# Reshaping a nanobody against a bacterial SnoaL-like enzyme

The starting design is a 126-residue nanobody that rests all three of its CDR loops against a putative SnoaL-like aldol condensation-catalyzing enzyme from bacteria. Every structure here is a computed model of the pair, and every outcome is predicted from those models rather than measured.

Target sequence: MKKAGFTFSFILLFAFNSFSQDQKAMLFSKDPQLAKNKKLVYDFWREVLEGGHLDLASKYLLPTYIQHNPNVPTGRQGFIDFFSKFAKPRVISATIKENLISIVAEGDLVVLSFKEEHPDPKAPGKKYTTTSFDMLRIENNKIAEHWDSALKE

Starting nanobody: QVQLQESGGGLVQAGGSLRLSCAASGSIGPRYGMGWYRQAPGKEREFVAGIIGTGITNYADSVKGRFTISRDNAKNTVYLQMNSLKPEDTAVYYCAVNRVIIRGFRPELAEKPLYWGQGTQVTVSS

The two are predicted to dock like this:
């Protein structure tokens, strides 16, 4: 009877550290402007989208930002008016709580990808996984444009 | 506490139509949506349709194009118009209230309802 239990504990600890450091590592770029663009979008996700602090929308969104999700109005005021119906301010998390896979930046674009789990309609009691993507264009150190793959309805 | 009262169930022949209603006893704020679920004998309760405060709707694949969810905010009532009914639509239909959650830029109904109605039987004969 043996020492296998110690090895399991170390693996668990590395998994937790890796997850936290993975988001921090995702913000890195050798290009300072790309790193800044990634951080802007990351903080917008934490503070405004997840945190519900719509009073901070002007910190991140251009007044005339363009929205391509067919269910969300274009314009910063349109964003605020729409989400004010649902949002509840809460403590801002140090990290994005959604299951973030990556943040990449190139030129004036930032793309985030997320792992999503949903109930499987063909296998009761089980879930399936899928991926969602968000693309944002940065202009004048603010978000100028947003795309996702939402369908109308 | 919100109380939900379904009505409009009954017996109908295949190809027919029914309209279900669900009246809520109190105001349903915009942070909440309403949905219809159904449970056939021996099966688990399944999602049918949902609607949130902005009018965004969502449907199970099995009912898309045949069923339409709508609401009357002044009456705190949601409706399910069911057309082209099939024997496999036979079930007890439940109205429910769900929280709205936000995933990125997408408001969605939370998976688990907060409140359930008592249910109304729909029977589709062949």
């Amino acid at each position: 009877m043996k020492k296998a239990g110690f090895t399991f504990s170390f693996i668990l600890l590395f998994a937790f550290n890796s997850f936290s450091q993975d988001q921090k590592a995702m913000l890195f770029s050798k290009d300072p402007q790309l790193a800044k663009n990634k951080k802007l979008v990351y903080d917008f996700w934490r503070e405004v989208l997840e945190g519900g602090h719509l009073d901070l929308a002007s910190k991140y969104l251009l007044p005339t930002y363009i929205q391509h999700n067919p269910n969300v109005p274009t314009g910063r005021q349109g964003f605020i008016d729409f989400f004010s119906k649902f949002a509840k301010p809460r403590v801002i998390s140090a990290t994005i709580k959604e299951n973030l896979i990556s943040i990449v930046a190139e030129g004036d674009l930032v793309v985030l990808s997320f792992k999503e789990e949903h109930p499987d309609p063909k296998a009761p009691g089980k879930k399936y996984t899928t991926t969602s993507f968000d693309m944002l264009r940065i202009e004048n150190n603010k978000i100028a444009e947003h795309w996702d793959s939402a369908l109308k309805e | 506490q919100v109380q939900l009262q379904e009505s409009g169930g009954g017996l109908v022949q295949a190809g027919g139509s029914l309209r279900l209603s669900c009246a809520a006893s109190g105001s349903i704020g915009p942070r909440y949506g309403m949905g219809w679920y159904r449970q056939a004998p021996g099966k688990e309760r399944e999602f049918v349709a949902g609607i949130i405060g902005t009018g965004i709707t969502n449907y199970a694949d099995s009912v898309k194009g045949r069923f339409t969810i709508s609401r009357d905010n002044a009456k705190n009532t949601v409706y399910l118009q069911m057309n082209s009914l099939k024997p496999e639509d036979t079930a007890v239909y439940y109205c429910a209230v769900n929280r709205v959650i936000i995933r990125g830029f997408r408001p969605e109904l939370a998976e688990k309802p907060l409140y359930w109605g008592q249910g109304t039987q729909v029977t589709v004969s062949s």

Residues are numbered sequentially along each chain, without an antibody numbering scheme.

Much of the interface gathers around the target's helical phenylalanines Phe82, Phe83 and Phe86. Phe86 meets the nanobody's Arg31 in CDR1, Ile52 and Thr54 in CDR2, and Val100, Ile102 and Pro107 in CDR3. Also in CDR3, Phe105 nestles among the target's Phe44, Trp45, Leu49, Phe79, Phe83 and His146, while Arg103 leans on the target's Glu116 and Arg106 forms a salt bridge with it.

Each round applies its changes to the template, meaning the best design so far.

## Round 1: T54D and R103K

With T54D in CDR2 and R103K in CDR3, predicted affinity is about the same, and the template stays. Thr54 lies against the target's Phe82 and Phe86, whereas aspartate finds no steady partner, as might be expected of a charge beside aromatic rings. Lys103 moves from the target's Glu116 to Glu98.

Elsewhere, the nanobody's Ile56 gains contact with Phe86, Ile102 loses it, and Arg106 gives up its salt bridge. The gains and losses may roughly cancel.

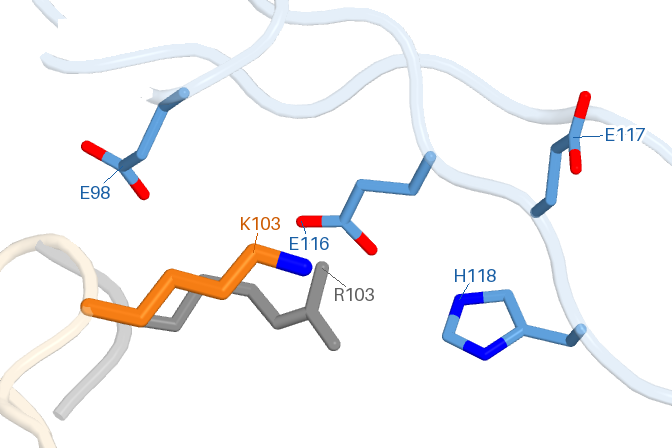
R103K beside the target's Glu98, Glu116, Glu117 and His118, with the old side chain in gray, the new one in orange and target residues in blue. Only one of the repeated predictions is pictured each time, with dashes for its possible hydrogen bonds; the text counts only contacts that most of the models share.

## Round 2: R31K and R103N

R31K in CDR1 and R103N in CDR3 are together disfavored by the calculation, and neither is kept. Arg31 rests on the target's Phe86, but lysine only grazes Lys85 and Ala87. The short, neutral Asn103 leaves the target's Glu116 and hardly reaches Glu98.

The nanobody's Arg106 also loses the target's Glu116 and Ala150, and its Glu111 loses Pro119. Both loops seem to loosen, though the cost cannot be assigned to either change.

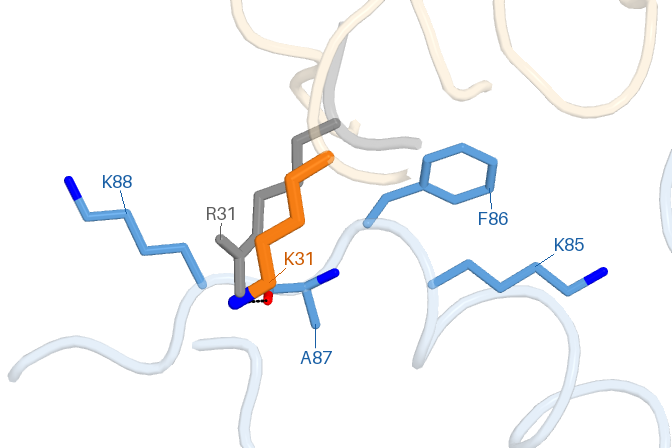
R31K near the target's Lys85, Phe86, Ala87 and Lys88.

## Round 3: T57R and R106G

When T57R in CDR2 is paired with R106G in CDR3, predicted affinity falls sharply, so the template stands. In the template, Thr57 just brushes the target's Glu153, while Arg106 pairs with Glu116 and lies against Ala150.

The variant cannot be placed on the target reliably, leaving its contacts unknown. Glycine removes a side chain and may make CDR3 too flexible, but the bulky new arginine could also be responsible.

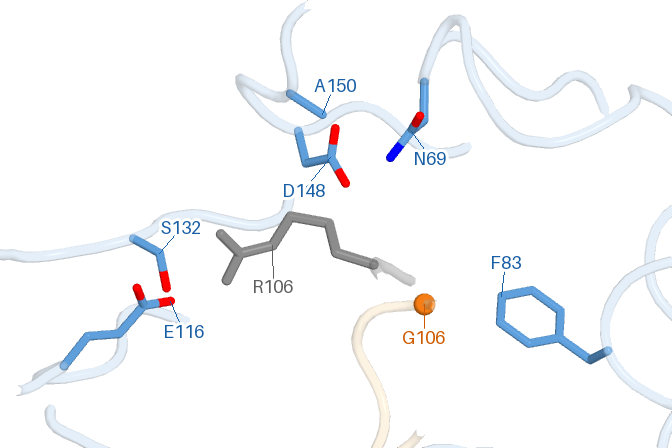
R106G, with the variant laid onto the earlier design's pose, among target residues including Glu116, Asp148 and Ala150.

## Round 4: R103K

On its own, R103K decreases predicted affinity and is dropped. Lysine keeps the positive charge but again trades the target's Glu116 for Glu98. The nanobody's Arg106 and Glu111 lose their respective contacts with Ala150 and Pro119, and its Arg99 comes near the target's similarly charged Arg90.

Charge alone apparently does not replace arginine in this template. The contacts do not make clear why the same change costs nothing alongside T54D.

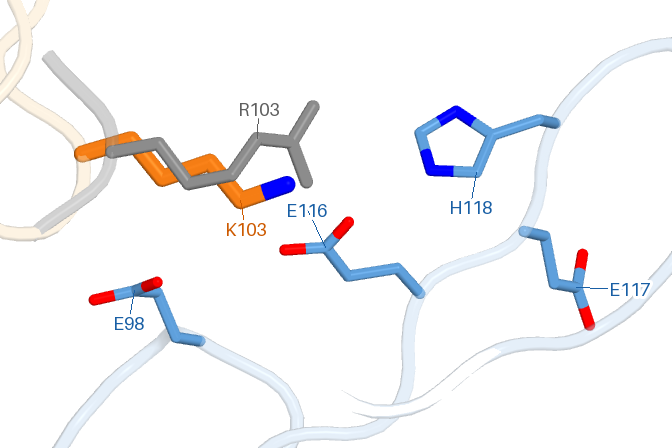
R103K with the target's Glu98, Glu116, Glu117 and His118.

## Round 5: V100I

V100I in CDR3 leaves predicted affinity essentially level, and valine stays. Both side chains sit against the target's Phe86. Isoleucine is branched and hydrophobic like valine, and its extra carbon finds no new partner, which suggests that valine already does the job.

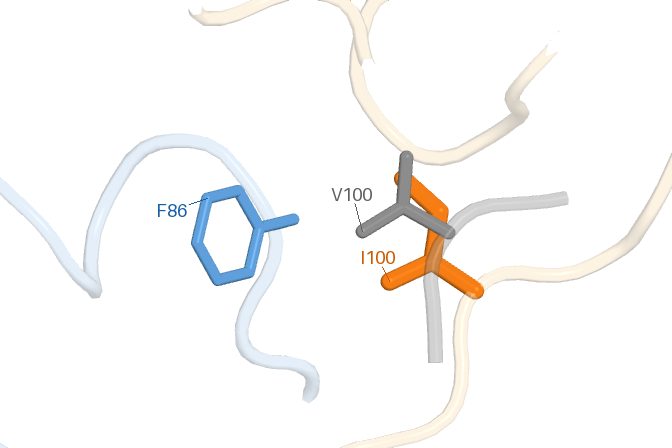
V100I next to the target's Phe86.

## Round 6: R103P

The calculation strongly disfavors R103P, and the template is unchanged. Contact with the target's Glu116 gives way to a faint touch on Glu98. That seems too little to explain so large a drop. Proline also restricts the backbone and removes its amide hydrogen, so it may strain the stretch of CDR3 that presents Phe105.

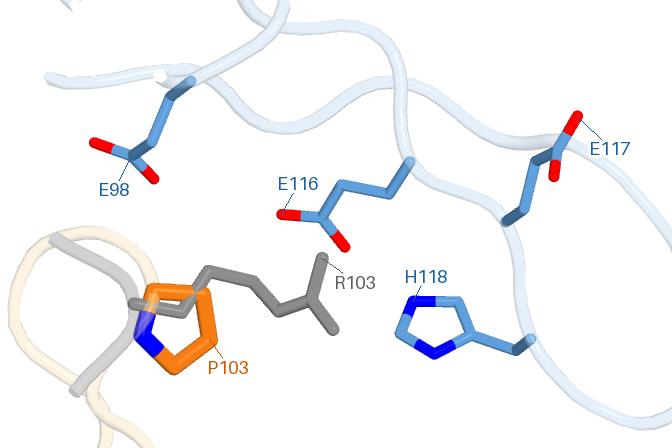
R103P alongside the target's Glu98, Glu116, Glu117 and His118.

## Round 7: P30S and P107V

With P30S in CDR1 and P107V in CDR3, predicted affinity rises, and this variant becomes the template. Ser30 keeps proline's contact with the target's Lys85 and adds a hydrogen bond to that residue's backbone. Val107 lies against the target's Phe82 and Phe86, as proline does.

The gain could come from the hydrogen bond, a better hydrophobic fit or freer loop backbones, and the two changes cannot be separated. It comes even though the nanobody's Glu108 now approaches the target's negatively charged Glu116.

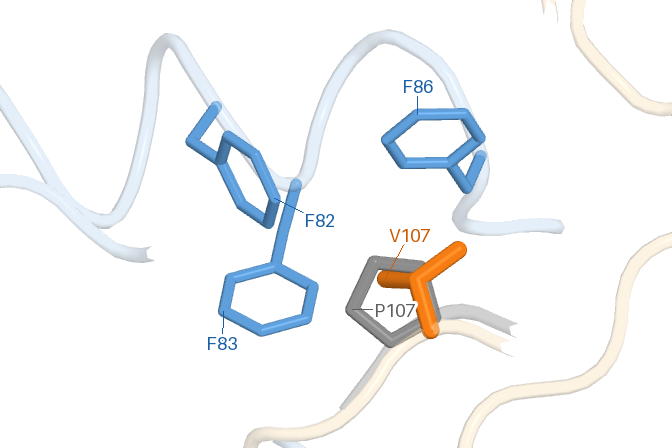
P107V beside the target's Phe82, Phe83 and Phe86.

## Round 8: G55Y

G55Y in CDR2 is favored by the calculation and joins the template. Glycine has no lasting contact here, whereas tyrosine rests against the target's Asn71 and hydrogen-bonds to its backbone. A broad ring with a polar tip plausibly suits this loop of the target.

The nanobody's Ile56 now reaches Asn71 too, and Tyr59 meets the target's Glu153, making a backbone hydrogen bond. These gains appear to outweigh losses in CDR1, where Ser30 lets go of Lys85 and Arg31 leaves Phe86.

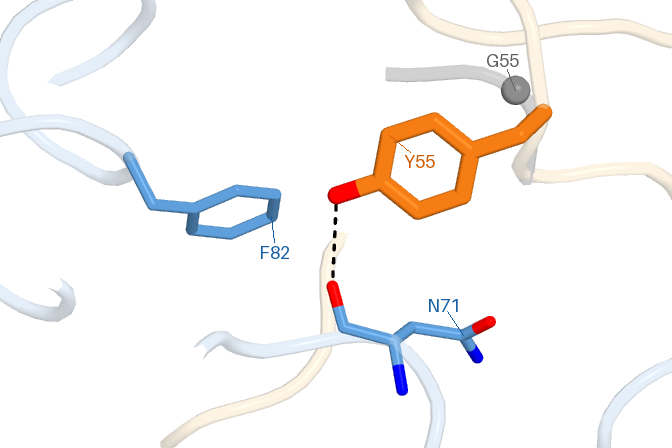
G55Y near the target's Asn71 and Phe82, with the old binder laid onto the new pose.

## Round 9: R103K

In the updated template, R103K makes little difference to predicted affinity and is not adopted. Arg103 now only skims the target's Glu98, Glu116, Glu117 and His118, and lysine touches Glu98 and His118 just as lightly. With arginine less engaged than in round 4, there is probably less to lose.

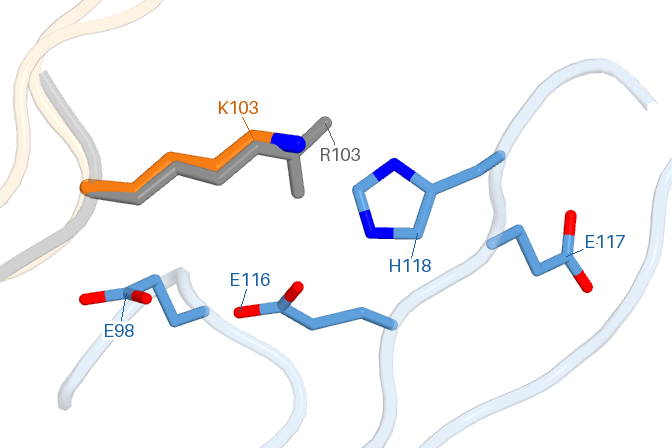
R103K and the nearby target residues Glu98, Glu116, Glu117 and His118.

## Round 10: N58L and G104I

Combining N58L in CDR2 with G104I in CDR3 greatly decreases predicted affinity, and both are discarded. In the template, Asn58 hydrogen-bonds to the target's Glu153, and the backbone of Gly104 does so to Glu98. The variant has no trustworthy modeled position to compare.

Leucine cannot make asparagine's side-chain hydrogen bond, and isoleucine may crowd or distort the loop next to Phe105. Either change, or both, could account for the drop.

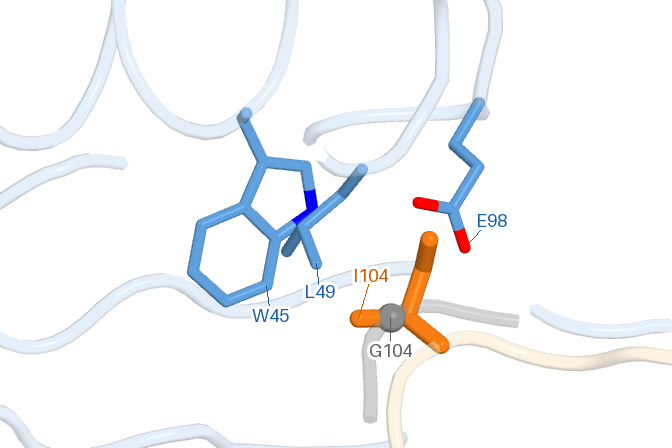
G104I with the target's Trp45, Leu49 and Glu98.

## Round 11: R106M

After R106M in CDR3, predicted affinity holds about steady, so the template keeps arginine. Methionine gives up the salt bridge to the target's Glu116 but retains Ala150 and adds contact with Asp148.

The nanobody's Gly104 loses its hydrogen bond, while Arg103 settles against Glu116 and Glu108 is no longer close to that like charge. The salt bridge therefore looks replaceable, at least when a long, nonpolar side chain occupies the site.

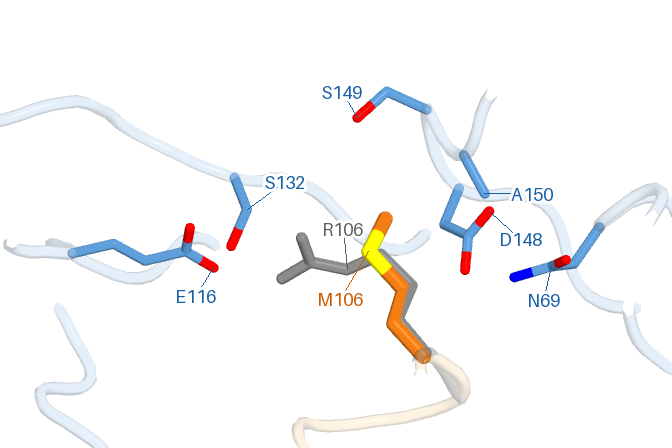
R106M among target residues including Glu116, Asp148 and Ala150.

## Round 12: R103Q

R103Q is neither favored nor disfavored by the calculation, and the template stays. Like arginine, glutamine makes only glancing contact with the target's Glu98 and Glu116. A salt bridge between the nanobody's Lys64 and the target's Glu153 disappears without evident cost. This template does not seem to need a positive charge at position 103.

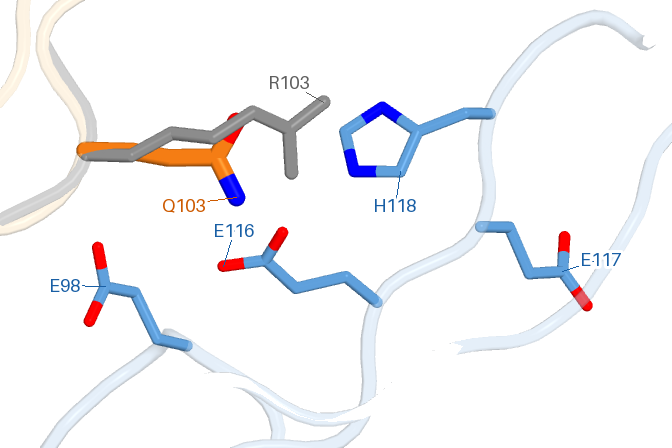
R103Q beside the target's Glu98, Glu116, Glu117 and His118.

## Round 13: V100M and R106Q

With V100M and R106Q, both in CDR3, predicted affinity falls steeply, and the pair is set aside. Met100 still meets the target's Phe86, and Gln106 keeps Ala150 but has no salt bridge to Glu116. Over in CDR2, Tyr55 loses its hold on the target's Asn71, hydrogen bond included.

Since methionine at 106 is tolerated, the missing salt bridge is unlikely to be the whole explanation. Polar glutamine may fit less well, or the longer Met100 may shift the nanobody.

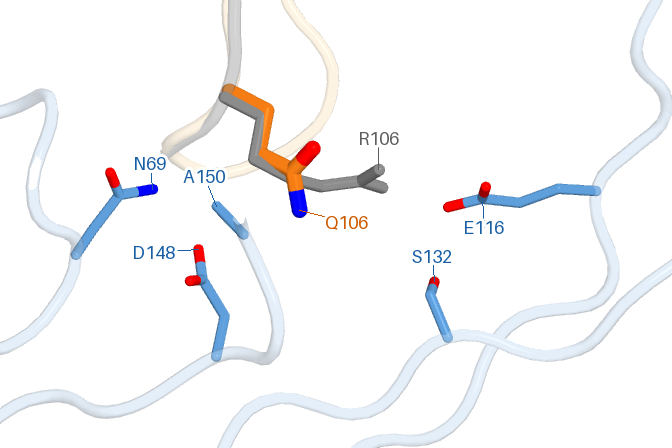
R106Q near the target's Asn69, Glu116, Ser132, Asp148 and Ala150.

## Round 14: G53L

G53L in CDR2 increases predicted affinity and is carried forward. Where glycine has no stable partner, leucine fits against the target's Phe82, Lys85 and Phe86, which lie along one face of a helix. It probably covers exposed ring surface and the hydrocarbon part of the lysine. The gain comes despite the loss of the salt bridge from the nanobody's Lys64 to Glu153.

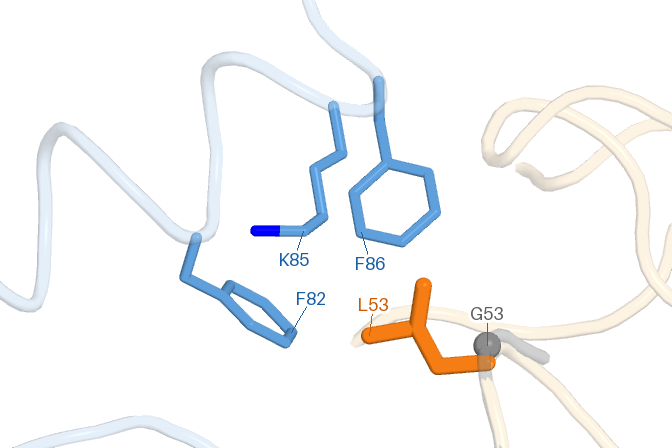
G53L with the target's Phe82, Lys85 and Phe86.

## Round 15: R31S

R31S in CDR1 leaves predicted affinity about where it is, and arginine remains. Arg31 now lies against the target's Lys88, which provides contact but brings two positive charges together. Serine only grazes the target's Lys85 and Phe86, so relief from repulsion may offset the lost contact.

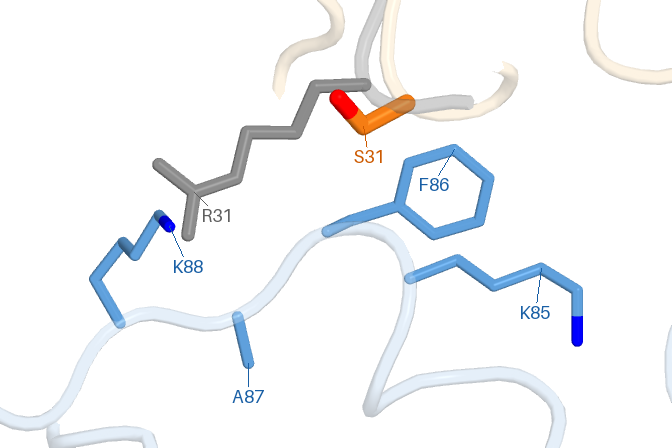
R31S alongside the target's Lys85, Phe86, Ala87 and Lys88.

## Round 16: R103K

With Leu53 in place, R103K has no clear effect on predicted affinity and is not kept. Arg103 here rests on the target's His118, while lysine merely brushes His118 and Glu98. The nanobody's Tyr55 also slips away from Asn71. The contacts do not explain why these losses carry no apparent cost.

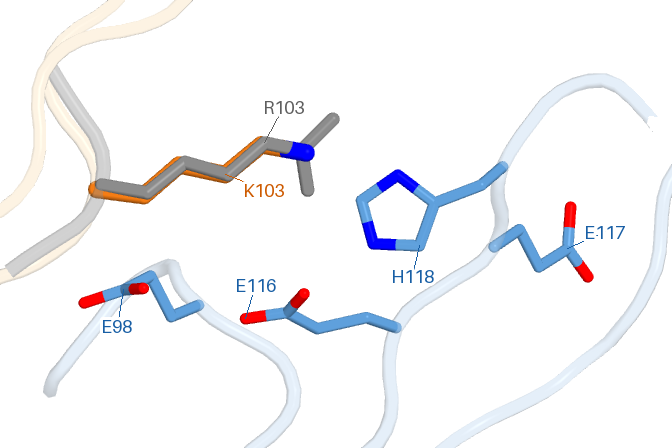
R103K next to the target's Glu98, Glu116, Glu117 and His118.

## The resulting design

The best design is the template from round 14, carrying P30S, G53L, G55Y and P107V. Its predicted affinity is far higher than the starting nanobody's, and its interface is modeled with confidence.

Final nanobody: QVQLQESGGGLVQAGGSLRLSCAASGSIGSRYGMGWYRQAPGKEREFVAGIILTYITNYADSVKGRFTISRDNAKNTVYLQMNSLKPEDTAVYYCAVNRVIIRGFRVELAEKPLYWGQGTQVTVSS

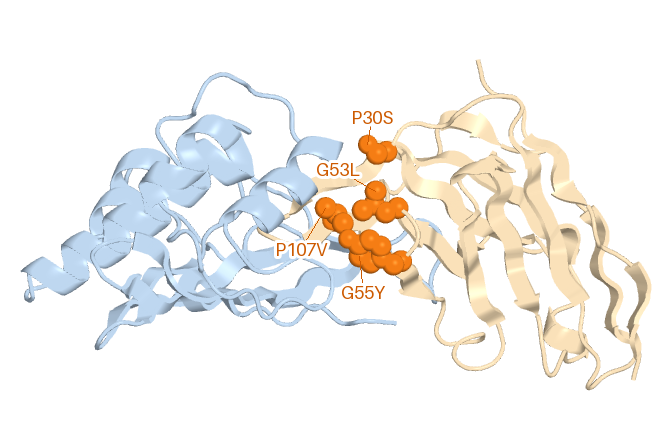
The whole final complex, with the target in pale blue, the binder in pale orange and the side chains that differ from the start as orange spheres.

## What this target wants from a binder

The predictions favor hydrophobic coverage of the target's Phe82, Phe83 and Phe86, supplied by the nanobody's aliphatic Ile52, Leu53, Ile56, Val100, Ile102 and Val107. Its Phe105 sits among the target's Phe44, Trp45, Leu49, Phe79 and His146 and looks like an aromatic anchor, although no round tests it.

The most clearly attributable gains come from giving CDR2 glycines side chains that reach the target: leucine at 53 for the aromatic helix, and tyrosine at 55 for Asn71. Serine at 30 and valine at 107 are favored as a pair.

Charge appears more negotiable. Nanobody position 106 accepts arginine or methionine, both long enough to reach the target's Ala150. Later templates tolerate serine at 31 and lysine or glutamine at 103, though none improves on arginine, and lysine alone at 103 is disfavored in the starting design.

The calculation argues strongly against proline at 103. It also strongly disfavors T57R with R106G, N58L with G104I, and V100M with R106Q, without singling out either member of a pair. All of these alter CDR3 close to Phe105, so the predictions favor preserving the shape of that stretch while adding contact through CDR2.